Binder design against a Bacillaceae DUF2777 protein

The target was a DUF2777 domain-containing protein from Bacillaceae, and the sequence used may be only one domain of it.

Target sequence: MNRQQRSKLIEFQIRAYIEGTIEYINDQWVFFEDESEEASLLEEYLHQELEVLRQSRWRKGVLFEDGKMATADEILLLKSSDTLRIRKNLIYSLERLLEEISDDAFYQFITHLNSLQFSVYDCIYCYNHLTFLKGEDRKEGVNFIIFDNQEDICSIQHHFCYYEKKNDRFEFTLNNGKRTIIEKLSS

Starting binder, a 68-residue minibinder with two helices: NELEALLREYESLNGIIEEKIIALAEEIKESGVYDEEKLNQLSKLLPFYEFMEDAIANVRERIAEEEQ

Structure prediction before any mutation:
């Protein structure tokens, strides 16, 4: 169903960005992540989308060499002490799993996950059994997904039964022992 | 003028992304082995190529508007 609606849910997930500042040091651009002692070379993000904070607005563009950033309507030059944010990637297996489930299951999974204060970008482990069942008419099994939002851990068992209809059951278990169950039958 | 120079620069920069896409496609083809990492890299570049194509279209529209 509506892929634009799915994209918006993913786009507005919390903790979707790595934010930090850049400095030009020893003929190299260096990116210093906020609240981290880690630093990386900005060139690791060449030809990828990032955002720079300018005039209290995030400007989206693609990074090129020599501190060039091509936005939708101009080419900017990055400056020392510019604030940047870089979009995180979803774990590949989670991304594939989300593509396999129905729109209703996707919506219910994401909204329930968010209600527990977790983002899809908090995923630290995803076992996607569906990848081993490609091409089969009837698919059933269990997926395992683990989220860590740095305060709590949520483990999820995803029971799927894809015969004539898609049936998805998500069992959320928090590290305090609380369990909730979401079950979706797509017609 | 400045918009035409901007257009040429956008086209040059997007050419870099295009060459990277072509190079990855050729590596996948020549290896004869399924390389999921290279295929994933290729799929991640396509949205950025599209972003640049949209930016190019926008600059061309701005040029057309100023020529009126």
């Amino acid at each position: 169903m509506n892929r634009q609606q799915r994209s918006k849910l993913i786009e507005f997930q919390i903790r979707a960005y790595i934010e930090g500042t850049i400095e030009y040091i020893n003929d190299q651009w260096v990116f210093f992540e906020d609240e981290s002692e880690e630093a990386s070379l900005l060139e690791e993000y060449l030809h990828q989308e990032l955002e720079v904070l300018r005039q209290s607005r995030w400007r989206k563009g693609v990074l090129f060499e020599d501190g060039k950033m091509a936005t939708a309507d101009e080419i900017l030059l990055l400056k020392s002490s510019d604030t940047l944010r870089i979009r995180k990637n979803l774990i590949y297996s989670l991304e594939r799993l989300l593509e396999e489930i129905s729109d209703d299951a996707f919506y219910q999974f994401i909204t329930h996950l968010n209600s527990l204060q977790f983002s899809v970008y908090d995923c630290i482990y995803c076992y996607n059994h569906l990848t081993f069942l490609k091409g089969e008419d009837r698919k059933e099994g269990v997926n395992f997904i683990i989220f860590d939002n740095q305060e709590d851990i949520c483990s999820i068992q995803h029971h799927f039964c894809y015969y004539e209809k898609k049936n998805d059951r998500f069992e959320f278990t928090l590290n305090n022992g609380k369990r909730t169950i979401i079950e979706k039958l797509s017609s | 003028n400045e918009l035409e120079a901007l257009l040429r620069e956008y086209e040059s920069l997007n050419g870099i992304i295009e060459e990277k896409i072509i190079a990855l496609a050729e590596e996948i083809k020549e290896s004869g082995v399924y390389d999921e990492e290279k295929l994933n890299q290729l799929s991640k570049l396509l949205p950025f190529y599209e972003f640049m194509e949209d930016a190019i279209a926008n600059v061309r529209e701005r040029i057309a508007e100023e020529e009126q």

The site lay mostly on the target's strands, including His47 to Glu49, Lys60 to Val62, Phe64, Lys68, Ala70 and Ile75. It also took in the loop from Thr71 to Glu74 and, on a helix, Tyr92. All structures and changes in binding described here were computed, and none has been checked by experiment. Each variant was made from, and compared with, the best design up to that point, called the parent sequence.

1. Leucine 39, in the binder's second helix, was changed to aspartate. It had made no consistent contact with the target. Computed binding went down sharply, and the variant could not be placed on the target with confidence. Lost contacts did not explain this. Aspartate is charged and a poor helix former, so it may have disturbed the binder's own fold.

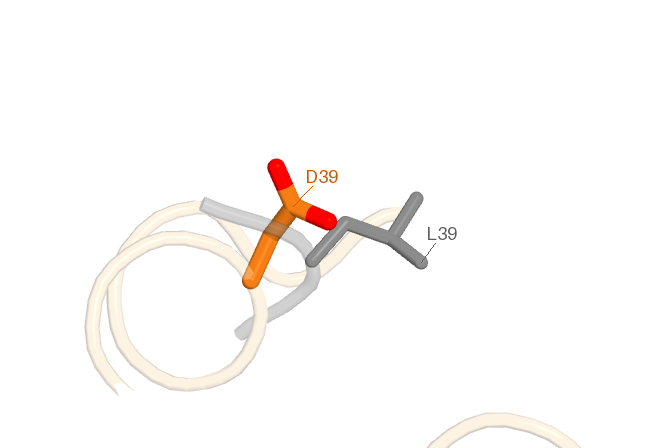
Leucine 39 to aspartate, overlaid on the parent's pose, with the old side chain gray and the new one orange; target residues, blue in these close-ups, are too distant to appear here. Each close-up shows one of several predicted models, with close polar atoms joined by dashes; the text counts only contacts that most of the models share.

2. This variant changed tyrosine 10 to phenylalanine and lysine 20 to alanine, both in the first helix. Tyr10 had rested against the target's Ala70, Glu74 and Ile75 and hydrogen-bonded to the backbone of Thr71, Asp73 and Glu74, while Lys20 had hydrogen-bonded to His47. The pair was expected to reduce affinity greatly. No reliable complex emerged. Both substitutions removed a hydrogen-bonding group, and this variant could not show which mattered more.

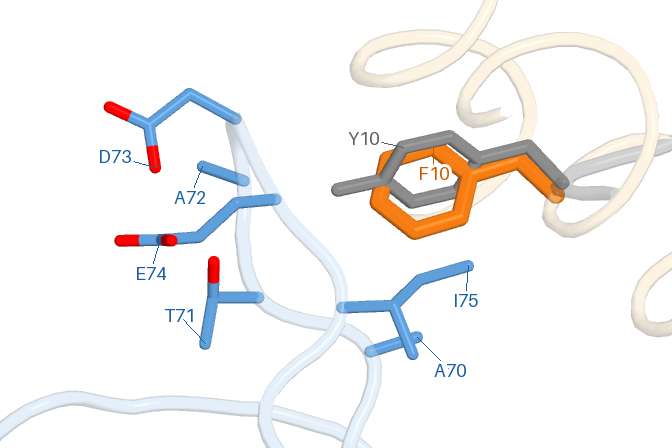
Tyrosine 10 to phenylalanine, overlaid on the parent's pose, with target residues Ala70 to Ile75.

3. Leucine 13 in the first helix became phenylalanine, and glutamate 36 in the second became asparagine. Leu13 had lain against the target's Phe64 and Ile75, and Glu36 had touched and hydrogen-bonded to Tyr92. Computed binding fell steeply, leaving the binder's position uncertain. The ring may have been too bulky for the leucine's space, or the shorter asparagine may have fallen short of Tyr92.

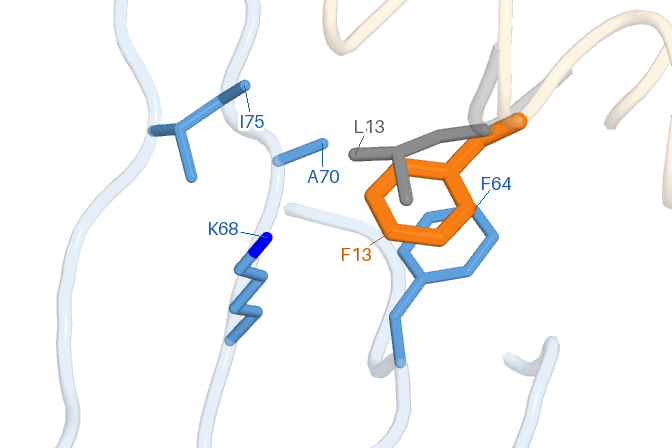
Leucine 13 to phenylalanine, overlaid on the parent's pose, with the target's Phe64, Lys68, Ala70 and Ile75.

4. Two substitutions were made in the second helix, leucine 45 to asparagine and arginine 62 to glutamine. Leu45 had only grazed the target's His47, and Arg62 had hydrogen-bonded to the backbone of Asp73. A large loss of affinity was predicted, with no dependable binding arrangement. Glutamine may have lacked the reach for that bond, and asparagine may have weakened the helix, but the two effects could not be separated.

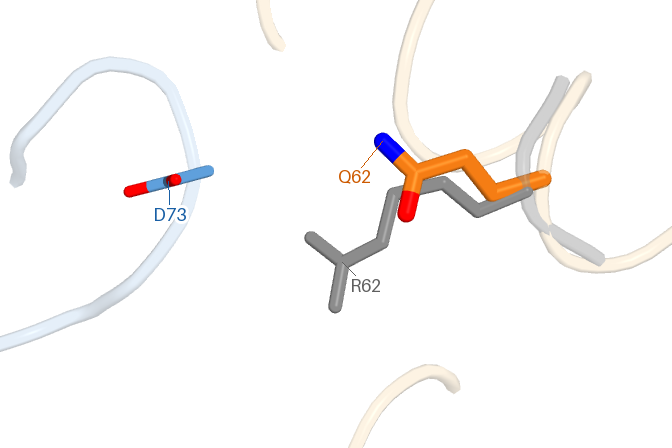
Arginine 62 to glutamine, overlaid on the parent's pose, with the target's Asp73.

5. Isoleucine 16, which had leaned on the target's His47 from the first helix, was changed to leucine. Glutamate 36, the partner of Tyr92, was changed to arginine. Computed binding went down a long way, and the modeling did not settle on a trustworthy complex. The charge reversal was the more drastic chemistry, although a change of side-chain branching beside His47 could also have contributed.

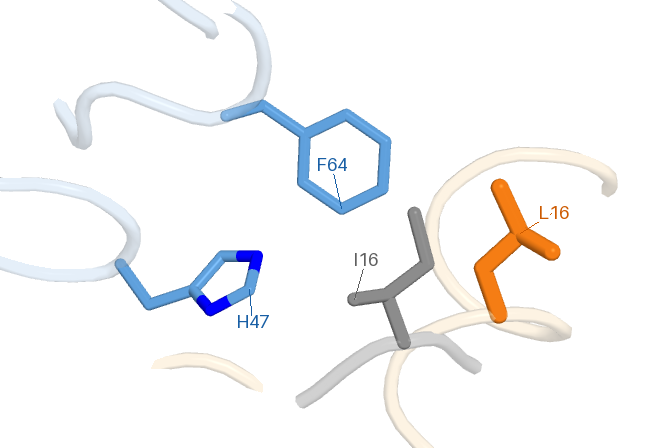
Isoleucine 16 to leucine, with the target's His47 and Phe64.

6. The next variant changed serine 43 to arginine and glutamate 67 to glutamine, both in the second helix. Neither original residue had been in regular contact with the target. The combination was expected to enhance affinity, and it became the parent sequence. The contacts did not explain the gain: Gln67 stayed clear of the target, and Arg43 came near the target's Arg96, normally an unfavorable pairing. Making the acidic binder less negative may have helped.

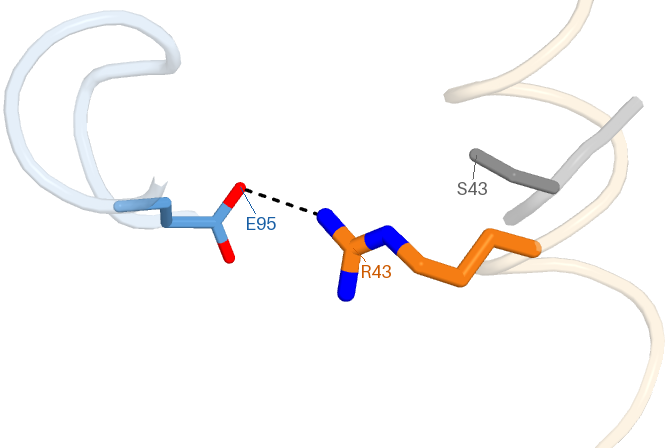
Serine 43 to arginine, with the target's Glu95.

7. Isoleucine 17 in the first helix was changed to leucine, and glutamate 53 in the second to glutamine. In the parent, Ile17 had touched the target's His47 and Phe64, while Glu53 had no lasting partner there. Computed binding went up, and both substitutions were carried forward. Leu17 only brushed those residues and Gln53 stayed off the interface, but the binder's Lys20 now lay against His47. A small resettling of the helix or the further loss of negative charge might have been responsible.

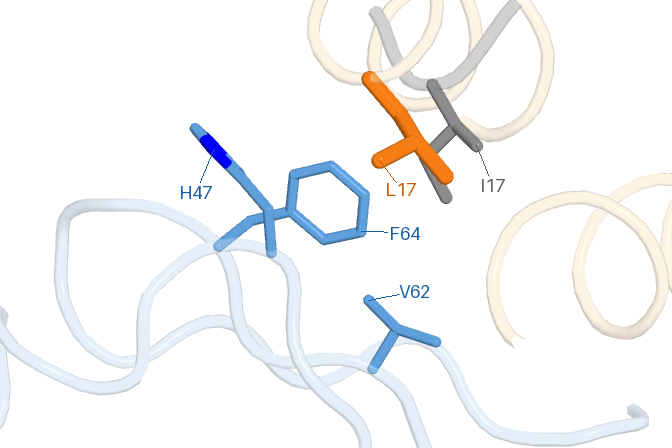
Isoleucine 17 to leucine, with the target's His47, Val62 and Phe64.

8. This variant combined lysine 20 to proline with arginine 62 to histidine. Lys20 had rested on the target's His47 and hydrogen-bonded to the backbone of Leu46, and Arg62 had bonded to the backbone of Asp73. Expected affinity dropped heavily, and no convincing complex was obtained. Proline probably disrupted the first helix, and histidine may have been too short to replace arginine. Either could have been enough.

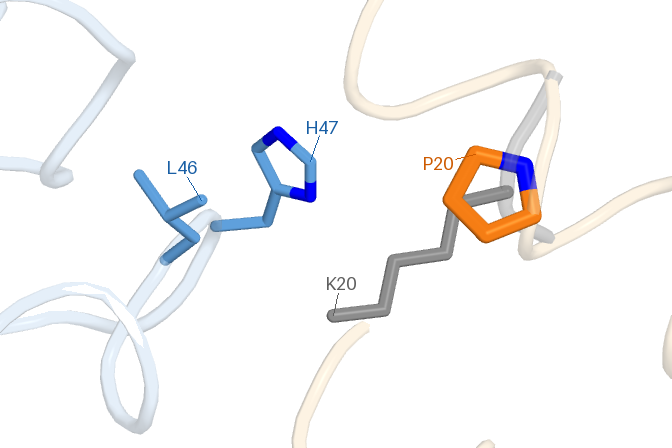
Lysine 20 to proline, overlaid on the parent's pose, with the target's Leu46 and His47.

9. The only substitution here was phenylalanine 51 to tryptophan. From the second helix, Phe51 had spanned the target's Lys60, Gly61, Val62, Thr71 and Ala72. Computed binding went down markedly. Trp51 kept Val62, Thr71 and Ala72 and reached Ala70, but gave up Lys60 and Gly61. The binder's Tyr10 lost Ala70, and its Met52 lost Val62 and Ala70. Small gains at Leu17 and Phe48 did not compensate. The larger ring probably fitted poorly and displaced its neighbors.

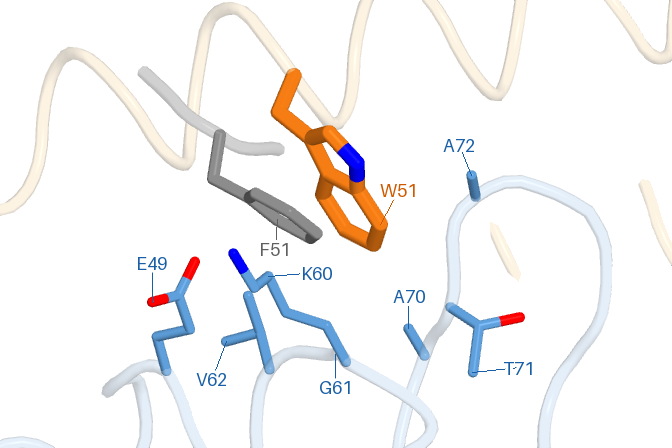
Phenylalanine 51 to tryptophan, with the target's Glu49, Lys60 to Val62 and Ala70 to Ala72.

10. The same position, between the target's strand and loop, was next changed from phenylalanine 51 to valine. This was expected to reduce affinity severely, and the binder no longer had a well-defined placement. Valine was probably too small to cover the patch, and it is also less suited to a helix. With both a larger and a smaller residue faring badly, the site appeared to select for phenylalanine's size and shape.

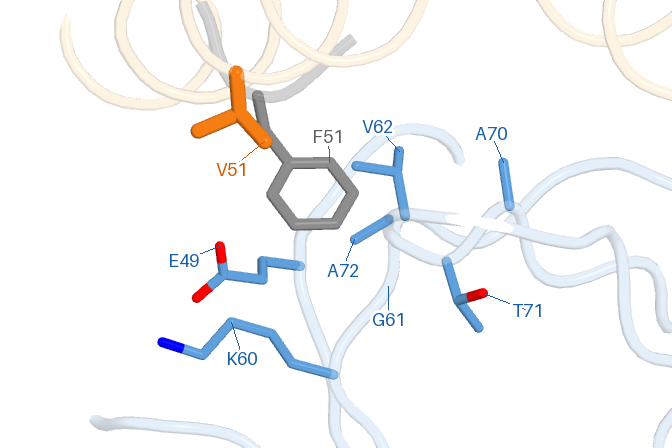
Phenylalanine 51 to valine, overlaid on the parent's pose, with the target's Glu49, Lys60 to Val62 and Ala70 to Ala72.

11. Glutamate 36 was changed to glutamine and arginine 62 to lysine. In the parent, Glu36 had lain against the target's Tyr92, and Arg62 had held the backbone of Asp73. Computed binding went down, though less drastically than in the earlier losses. Both new residues made only glancing contact with those partners. Lysine kept the positive charge but not the hydrogen bond, suggesting that the guanidinium group mattered, although the loosening at Tyr92 may have shared the cost.

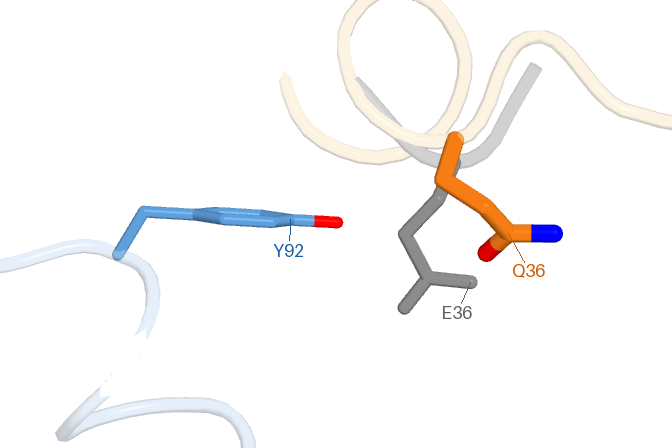
Glutamate 36 to glutamine, with the parent overlaid on the variant's pose and the target's Tyr92 shown.

12. Tyrosine 10 to phenylalanine was now made alone, removing just the hydroxyl from the residue that bonded to the backbone of the target's Thr71, Asp73 and Glu74. The predicted loss of affinity was large. Phe10 still touched Ala70, Asp73, Glu74 and Ile75, but the hydrogen bonds were gone. Elsewhere, the binder's Arg62 lost its bond to Asp73, Phe51 lost Lys60, and Met52 lost Val62. The hydroxyl therefore seemed to fix the loop against the binder, and its removal may have sufficed to explain variant 2.

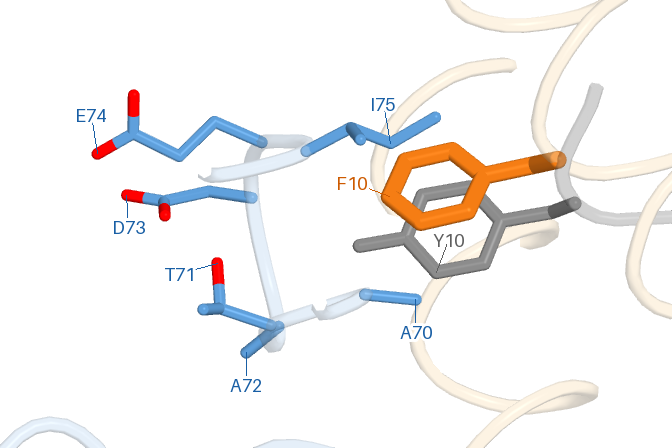
Tyrosine 10 to phenylalanine, with target residues Ala70 to Ile75.

13. This variant changed leucine 13 to glutamate and arginine 43 to tyrosine. Leu13 had covered the target's Phe64 and Ile75, and Arg43 had sat near Arg96. Computed binding declined sharply. Glu13 kept Phe64 and hydrogen-bonded to His47, but lost Ile75 and approached the similarly charged Glu65. Tyr43 met Tyr92, Glu95 and Arg96, hydrogen-bonding to the last. Other contacts shifted too, with the binder's Tyr10 losing Glu74 and Phe51 losing Lys60 and Gly61. A charge on the hydrophobic patch was a plausible cause, though it was not tested alone.

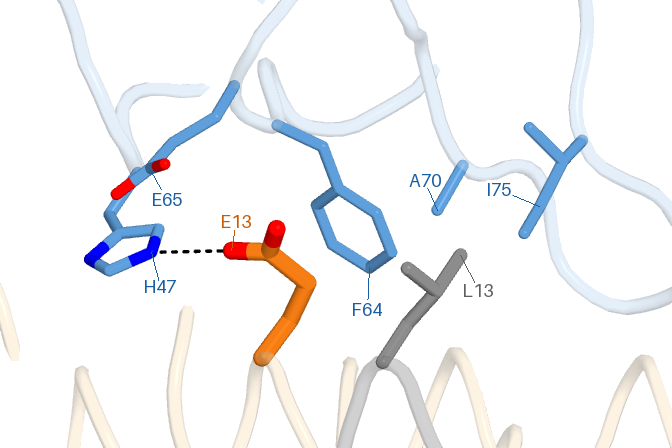
Leucine 13 to glutamate, with the target's His47, Phe64, Glu65, Ala70 and Ile75.

14. Arginine 43, near the target's Arg96, was returned to serine, and phenylalanine 48 in the second helix was changed to tryptophan. The binder's Phe48 had rested against the target's Gln48 and Glu49. The pair was expected to reduce affinity. Ser43 had no consistent partner, and Trp48 touched Glu49 and Val62. Despite gains at Tyr10 and Leu17, the binder's Tyr10 lost Ala70, Phe51 lost Lys60, and Met52 lost Val62. The bigger ring may have crowded the interface, but the reversion could also have contributed.

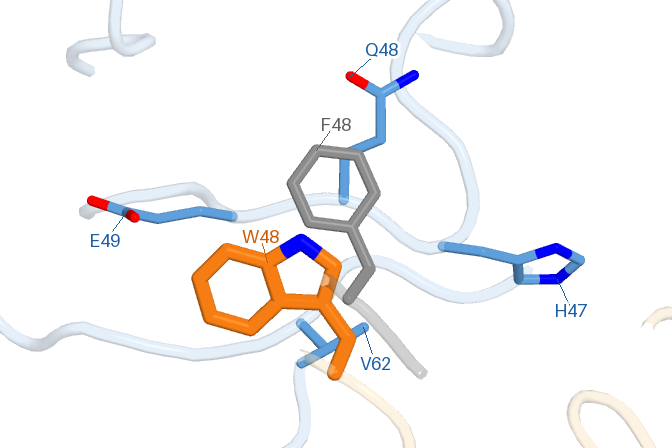
Phenylalanine 48 to tryptophan, with the target's His47, Gln48, Glu49 and Val62.

15. Phenylalanine 48, lying against the target's Gln48 and Glu49, was changed to serine with no other substitution. Computed binding went up, and the change was kept. Ser48 hydrogen-bonded to the backbone of the target's His47 and Glu49 and touched Val62. The binder's Leu45 moved against His47, while Ile16 left His47 and Glu36 left Tyr92. This strand apparently offered backbone groups that a small hydroxyl-bearing residue could use and that neither aromatic side chain had engaged.

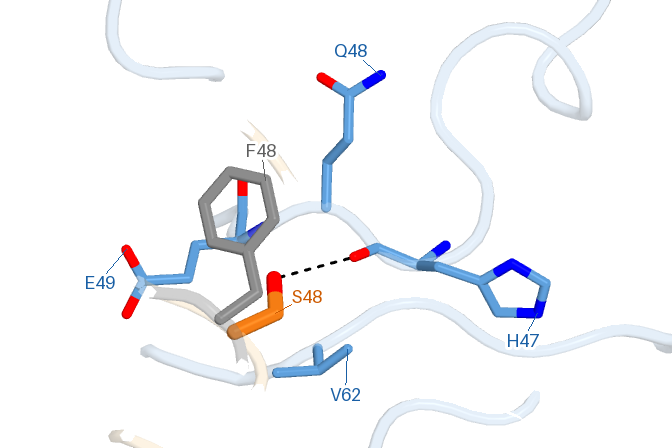
Phenylalanine 48 to serine, with the target's His47, Gln48, Glu49 and Val62.

Variant 15 was the best design overall, with a confidently modeled interface and computed binding far above that of the start. It carried isoleucine 17 to leucine, serine 43 to arginine, phenylalanine 48 to serine, glutamate 53 to glutamine and glutamate 67 to glutamine.

Final binder sequence: NELEALLREYESLNGILEEKIIALAEEIKESGVYDEEKLNQLRKLLPSYEFMQDAIANVRERIAEEQQ

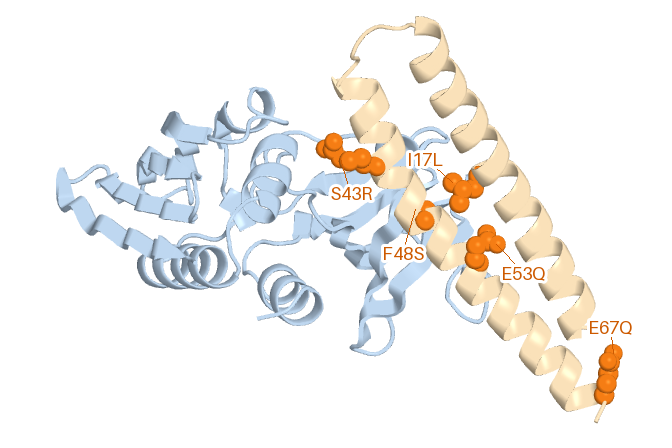
The final complex, with the target pale blue, the binder pale orange and the side chains that differ from the start as orange spheres.

The predictions favored a binder that combined close hydrophobic fit with hydrogen bonds to the target's backbone. Single substitutions gave the clearest evidence: tyrosine at binder position 10 for the Thr71 to Glu74 loop, phenylalanine at 51 between that loop and Lys60 to Val62, and serine at 48 for the backbone of His47 and Glu49. Paired substitutions suggested, less firmly, keeping leucine at 13 over Phe64 and Ile75, lysine at 20 beside His47, and arginine at 62 for the backbone of Asp73. The binder's Leu6, Met52 and Ala55 added hydrophobic contact, Glu9 formed a salt bridge with the target's Lys68, and Asn58 bonded to the backbone of Ala72, but these were never varied.

The predictions argued against removing the Tyr10 hydroxyl, resizing Phe51, putting a bulky ring at 48 or placing aspartate at 39, even though that position lay off the interface. With less certainty, they also disfavored a charge at 13 and proline within the first helix.